# Substitutions in a minibinder directed at a TipAS domain protein

The target was a TipAS antibiotic-recognition domain-containing protein from Mycolicibacterium, with the sequence: MLESSDANPGVPTVNASEAITLYLEHYPGRNDAEFLARYGADHTPAAEQLVRELLAEAMTVQPDWTRMSLNDAGDHVQSVMHERHPELSAEALASIGNYYTYLMR

The starting design was a 76-residue minibinder: SSELERRHLEEMEELKNEIRQRVGDPEVSKEEFLRLLRRARELAEEVARESPALEDEAEELEAFIDRMRELYLLMQ

The two are predicted to dock like this:
Amino acid sequence: MLESSDANPGVPTVNASEAITLYLEHYPGRNDAEFLARYGADHTPAAEQLVRELLAEAMTVQPDWTRMSLNDAGDHVQSVMHERHPELSAEALASIGNYYTYLMR
Amino acid sequence: SSELERRHLEEMEELKNEIRQRVGDPEVSKEEFLRLLRRARELAEEVARESPALEDEAEELEAFIDRMRELYLLMQ
Repeated sequence: MLESSDANPGVPTVNASEAITLYLEHYPGRNDAEFLARYGADHTPAAEQLVRELLAEAMTVQPDWTRMSLNDAGDHVQSVMHERHPELSAEALASIGNYYTYLMR
Repeated sequence: SSELERRHLEEMEELKNEIRQRVGDPEVSKEEFLRLLRRARELAEEVARESPALEDEAEELEAFIDRMRELYLLMQ
């Protein structure tokens, strides 16, 4: 039976809030070098997948564009993502919201 | 100038709203979404050509299209 406590790889699980915040730190530019440095070749794929899944989920939140301003839509997405993922920090939620409003401008 | 420009502004905003609604819609196929982006690029080119006062708005639409394409790829 394989235990997950082997040889302390340094980051045994990826923290979603940290990964999202780091991934988006320089938007619209990419942050590939810092992301790779943080997670290493072994953990970067999993960290990227986690971020991609959460960002994709945020983009499926359908604001009512006939009634909401861009900023209202960003706030709405943050609220929905907070409800669905209560473990996400305020900083991560703000990063998602800011990126969402940038993309949708 | 003013009637054509107003119509172009309305068309661009309507198409942006359609793109916003569809980029995260699982019922919309890749081909349908890419076709929608192509329609938007064609509109941006038409606006730049026929409504020179809206050149900045047409450029913003092109940037929006680029962002939506990148977003769509991220979601794959």

The site combined two helical patches, target Ala56 and Met59 and target Tyr102 to Met104, with the target loop residues Gln62, Trp65 and Arg105. The binder met it mainly through Arg20 and Gln21 in helix 1 and Phe64, Arg67, Met68, Leu71 and Met75 in helix 3. All structures and binding outcomes were computed, and none was measured. Each variant carried substitutions in the binder and was compared with the incumbent, the best design at that point, from which it was made.

## 1. Arg20Ile + Leu71Lys

The Arg20Ile + Leu71Lys variant was expected to bind far more weakly than the incumbent. Arg20 had rested against target Trp65 and Met104, hydrogen bonding to the latter's backbone, while Leu71 had covered target Met59 and Leu103. No reliable pose emerged. Losing the hydrogen bond or placing a charge on a nonpolar patch could each have contributed.

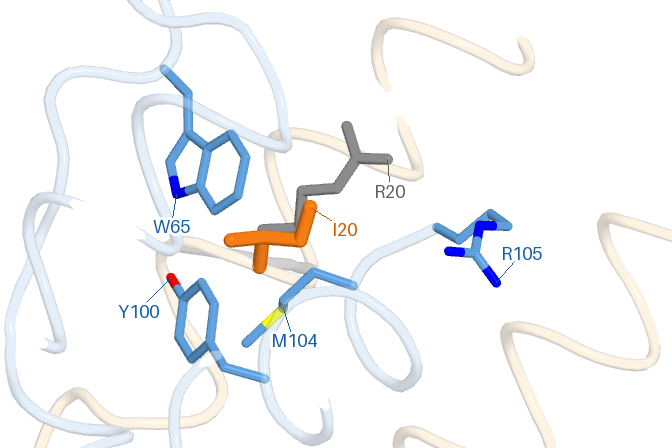
Arg20Ile laid onto the earlier pose near target Trp65 and Met104, with the old side chain gray, the new one orange and target residues blue. Here and below, any dashes link polar atoms that lie close in one sampled model; the description keeps to bonds found in a majority of the models.

## 2. Met68Tyr + Gln76Met

Met68Tyr + Gln76Met severely hurt predicted binding. Met68 had packed against target Leu103 and Met104, whereas the terminal Gln76 had only grazed target Arg52. The variant could not be placed with confidence, perhaps because a rigid ring fitted poorly where flexible methionine had been.

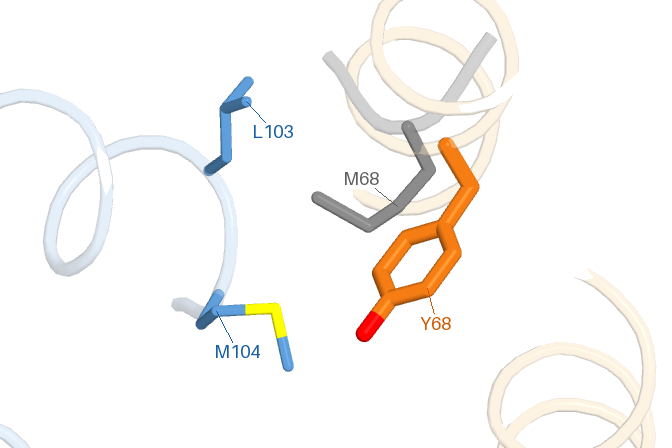
Met68Tyr beside target Leu103 and Met104.

## 3. Met68Arg + Leu74Met

Met68Arg + Leu74Met pushed modelled binding sharply downward, and the binder's position was again uncertain. Leu74 had bonded to target Arg52 through its backbone, which methionine could also supply. The likelier cause was therefore the charge introduced against nonpolar target Leu103 and Met104.

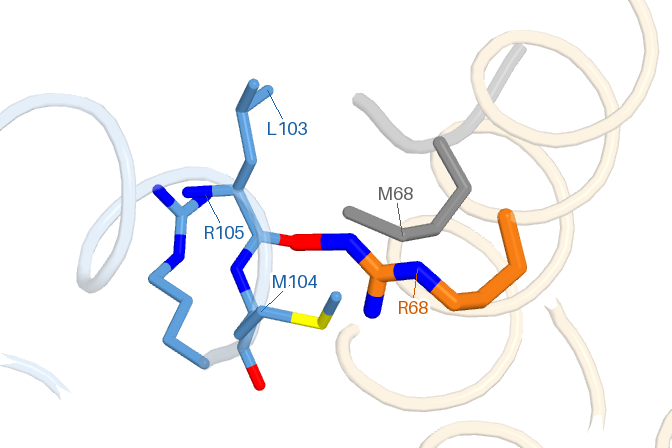
Met68Arg beside target Leu103, Met104 and Arg105.

## 4. Lys16Asp + Arg20Leu

For Lys16Asp + Arg20Leu, predicted binding was on par with that of the incumbent, which was retained. In helix 1, position 16 lost a marginal contact with target Arg105, and Leu20 merely brushed target Met104. The binder shifted, losing some helix 3 contacts while Glu70 gained a hydrogen bond to target Tyr99 and packing against target Leu103. These gains may have offset the loss of Arg20.

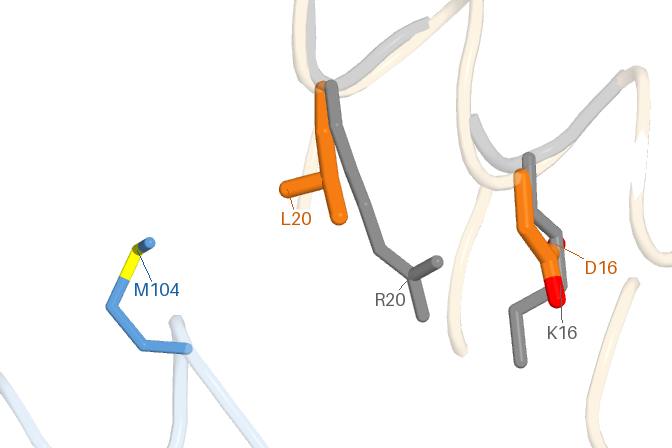
Lys16Asp + Arg20Leu with target Met104, the old binder laid onto the new pose.

## 5. Gln21Asp + Arg67Ala

Gln21Asp + Arg67Ala signalled a large loss of predicted affinity. Arg67 had hydrogen bonded to the backbone of target Tyr102, Leu103 and Arg105, and the backbone of Gln21 to target Gln62. No dependable complex was obtained, plausibly because alanine offers neither arginine's reach nor its side-chain donors.

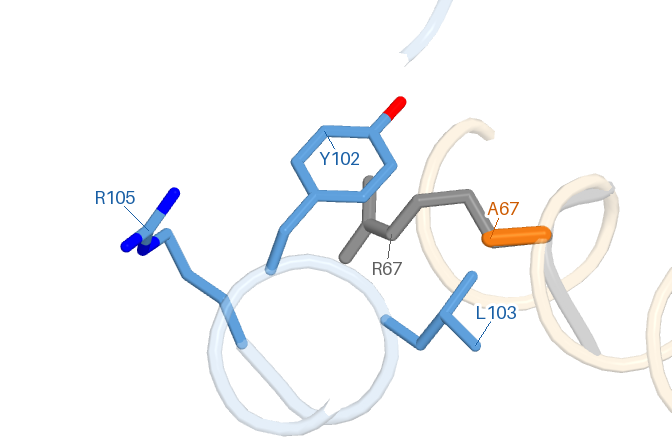
Arg67Ala laid onto the earlier pose beside target Tyr102, Leu103 and Arg105.

## 6. Glu70Val + Met75Leu

The Glu70Val + Met75Leu variant was expected to bind more tightly and became the incumbent. Leu75 kept methionine's contacts with target Ala56 and Met59, neither residue at position 70 held a steady contact, and Asn17 newly met target Trp65. Leucine may have filled this nonpolar patch with less flexibility to lose, but neither substitution was tested alone.

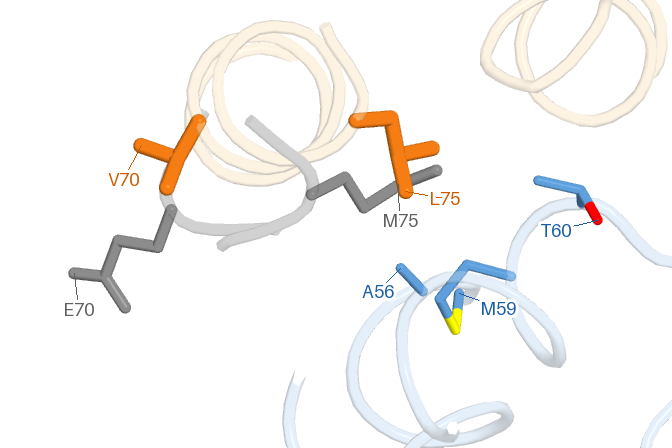
Glu70Val + Met75Leu with target Ala56, Met59 and Thr60.

## 7. Leu71Lys + Leu75Phe

Leu71Lys + Leu75Phe greatly impaired computed binding. Lys71 still touched target Met59 and also reached target Met104, while Phe75 left target Ala56 and Met59 for target Thr60. A charge among nonpolar side chains, an oversized ring, or both may have been responsible.

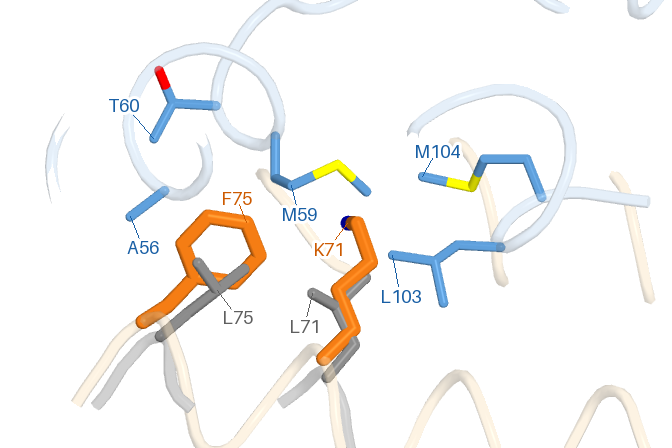
Leu71Lys + Leu75Phe with target Ala56, Met59, Thr60 and Met104.

## 8. Val23Met + Arg67Gln

Val23Met + Arg67Gln drove predicted binding steeply down. Met23, in helix 1, lay against target Met104, which valine had scarcely reached. Gln67, however, kept only the backbone bond to target Leu103, and Asn17 and Phe64 lost their packing. Glutamine was probably too short to reproduce arginine's network.

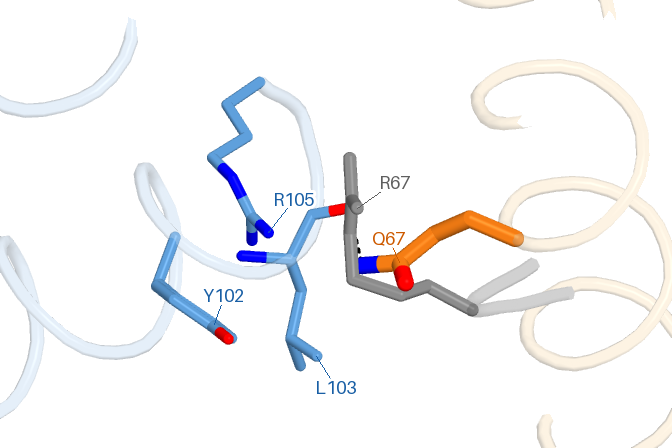
Arg67Gln beside target Tyr102, Leu103 and Arg105.

## 9. Asp25Val + Arg67Trp

For Asp25Val + Arg67Trp, modelled binding was far weaker than the incumbent's. Loop position 25 lost a faint contact with target Gln62. Trp67 leaned on target Met59 and Leu103 but made none of arginine's hydrogen bonds, suggesting that nonpolar bulk could not replace them.

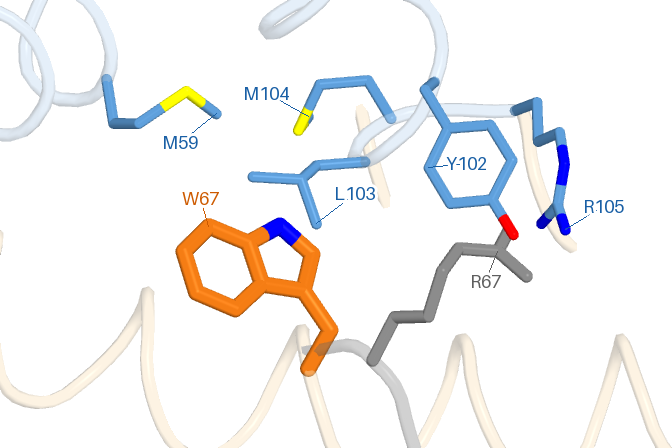
Arg67Trp with target Met59 and Tyr102 to Arg105.

## 10. Phe64Tyr + Leu75Ile

Phe64Tyr + Leu75Ile registered a large drop in computed affinity. Tyr64 retained target Met104 and added target Arg105, but Ile75 lost target Met59 and only skimmed target Ala56. Isoleucine's branching near the backbone may have spoiled the fit, although the tyrosine hydroxyl could also have carried a cost.

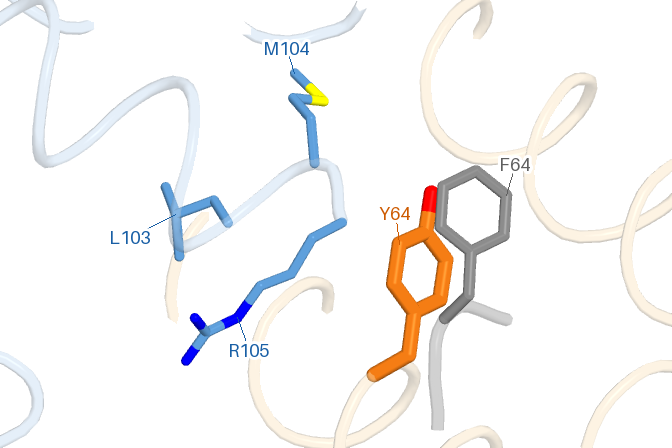
Phe64Tyr beside target Leu103, Met104 and Arg105.

## 11. Gln21Glu + Gly24Ser

The Gln21Glu + Gly24Ser variant was expected to bind more tightly and replaced the incumbent. In the loop after helix 1, Gly24 had made only glancing contacts, whereas Ser24 packed against target Thr60 and hydrogen bonded to target Gln62. Glu21 kept its backbone bond to target Gln62 but lost the side-chain one. A small hydroxyl-bearing residue seemed to suit this polar edge, though its effect was not isolated.

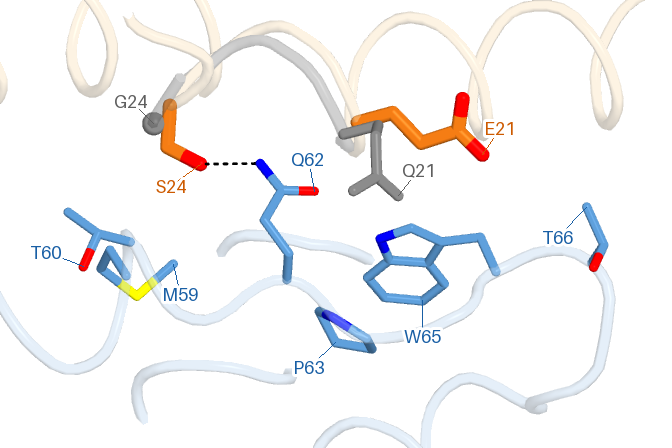
Gln21Glu + Gly24Ser with target Met59, Thr60, Gln62 and Trp65.

## 12. Phe64Leu + Leu74Glu

Phe64Leu + Leu74Glu neither helped nor hurt predicted binding appreciably and was not kept. Leu64 preserved the packing against target Met104, suggesting that the ring was dispensable. Glu74 just reached target Tyr99 from a position that had lacked steady contact in the incumbent.

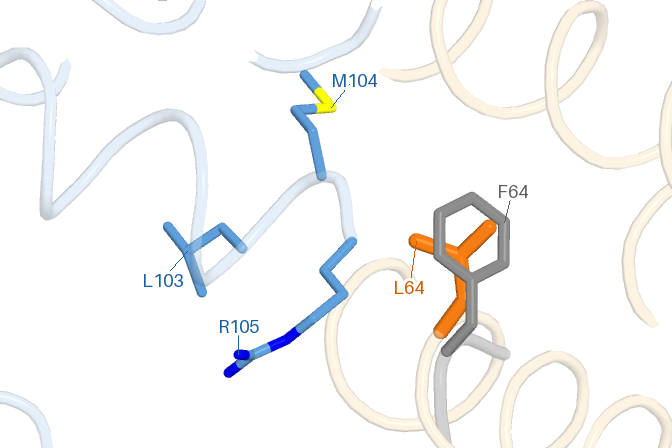
Phe64Leu beside target Leu103, Met104 and Arg105.

## 13. Ser24His + Leu71Val

Ser24His + Leu71Val pushed modelled binding downward. His24 traded serine's contacts for a backbone bond to target Met59 and packing against target Gln62, while Val71 added target Leu103 and Met104. Meanwhile Asn17, Arg20 and Glu21 all lost contacts, so gains along helix 3 may have come at the expense of helix 1.

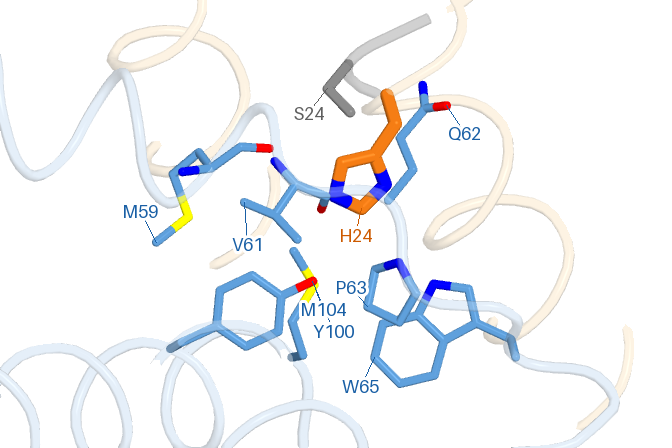
Ser24His with target Met59, Gln62 and Trp65.

## 14. Glu10Arg + Phe64Leu

For Glu10Arg + Phe64Leu, computed binding roughly matched that of the incumbent, which stayed. Position 10 in helix 1 had no steady target contact with either charge, and leucine again stood in for phenylalanine against target Met104.

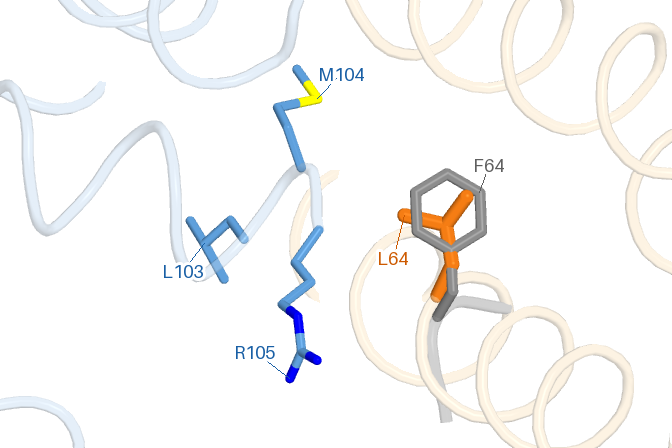
Phe64Leu with target Leu103 to Arg105.

## 15. Ser24Met + Phe64Met

Ser24Met + Phe64Met indicated a large loss of predicted affinity. Met24 lay against target Met59 and Thr60 but lacked serine's bond to target Gln62, and Met64 hardly touched target Met104. Leu75 also lost target Ala56 and Met59, possibly because the longer residue at position 24 competed for that surface.

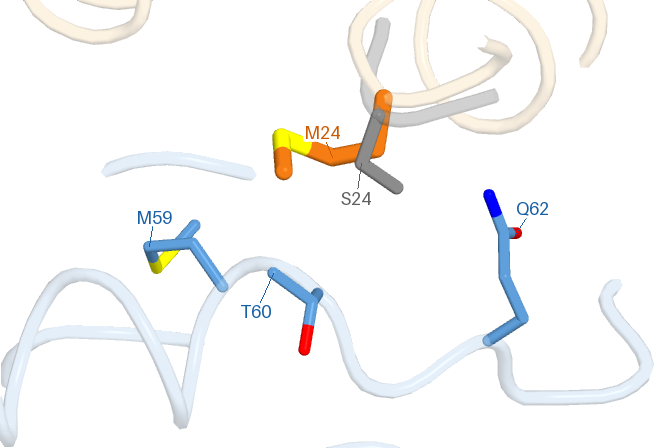
Ser24Met beside target Met59, Thr60 and Gln62.

## 16. Glu21Arg + Phe64Leu

The Glu21Arg + Phe64Leu variant was expected to bind about as tightly as the incumbent and was not adopted. Leu64 still covered target Met104. Position 21 bonded to target Gln62 through its own backbone before and after, which probably explained why charge reversal was tolerated.

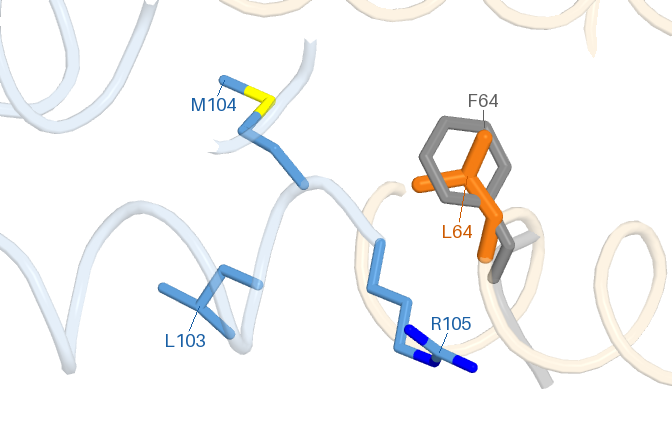
Phe64Leu near target Leu103, Met104 and Arg105.

## 17. Phe64Met + Arg67Gly

Phe64Met + Arg67Gly badly hurt modelled binding. Both positions were left with marginal contacts, the binder shifted, and Asn17, Glu21 and Ser24 lost interactions. Glycine removed arginine's hydrogen bonds and may also have destabilized helix 3.

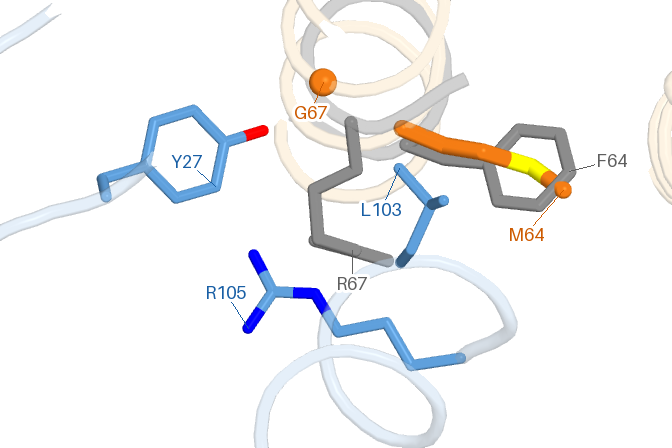
Phe64Met + Arg67Gly with target Tyr27, Leu103 and Arg105, the old binder laid onto the new pose.

## 18. Ser29Thr + Arg69Glu

Ser29Thr + Arg69Glu left predicted binding essentially unmoved and was not carried forward. Neither loop position 29 nor position 69 in helix 3 steadily engaged the target, before or after substitution.

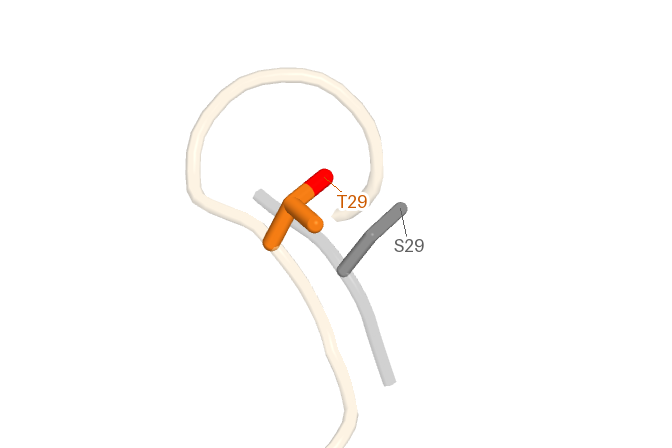
Ser29Thr, with no target residue close enough to be drawn.

## The final design and the target's preferences

The best design carried Gln21Glu + Gly24Ser + Glu70Val + Met75Leu: SSELERRHLEEMEELKNEIRERVSDPEVSKEEFLRLLRRARELAEEVARESPALEDEAEELEAFIDRMRVLYLLLQ

It was predicted to bind far better than the starting design, and its interface was modelled with confidence.

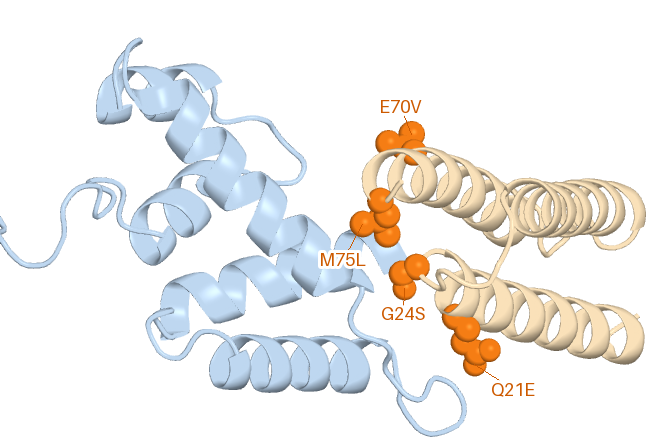
The final complex, with the target pale blue, the binder pale orange and side chains that differ from the start as orange spheres.

The predictions most consistently favored arginine at binder position 67, where it bonded to the backbone of target Tyr102, Leu103 and Arg105 despite the nearby like charge. Every variant replacing it fared far worse, although each carried a second substitution.

Around it, they favored a nonpolar face on helix 3: phenylalanine or leucine at 64 and methionine at 68 against target Met104, and leucines at 71 and 75 over the patch formed by target Met59 and Ala56. Paired substitutions argued against positive charge at 68 or 71, tyrosine at 64 or 68, methionine at 64, valine at 71, and phenylalanine or isoleucine at 75.

In and after helix 1, the favored arrangement placed Asn17 and Arg20 against target Trp65, and a small polar serine at 24, rather than histidine or methionine, beside target Thr60 and Gln62. Arg20 was replaceable by leucine in one variant with a shifted pose. Position 21 accepted either charge, and substitutions at 10, 29, 69 and 74, outside the main contacts, were compatible with largely unchanged predicted binding.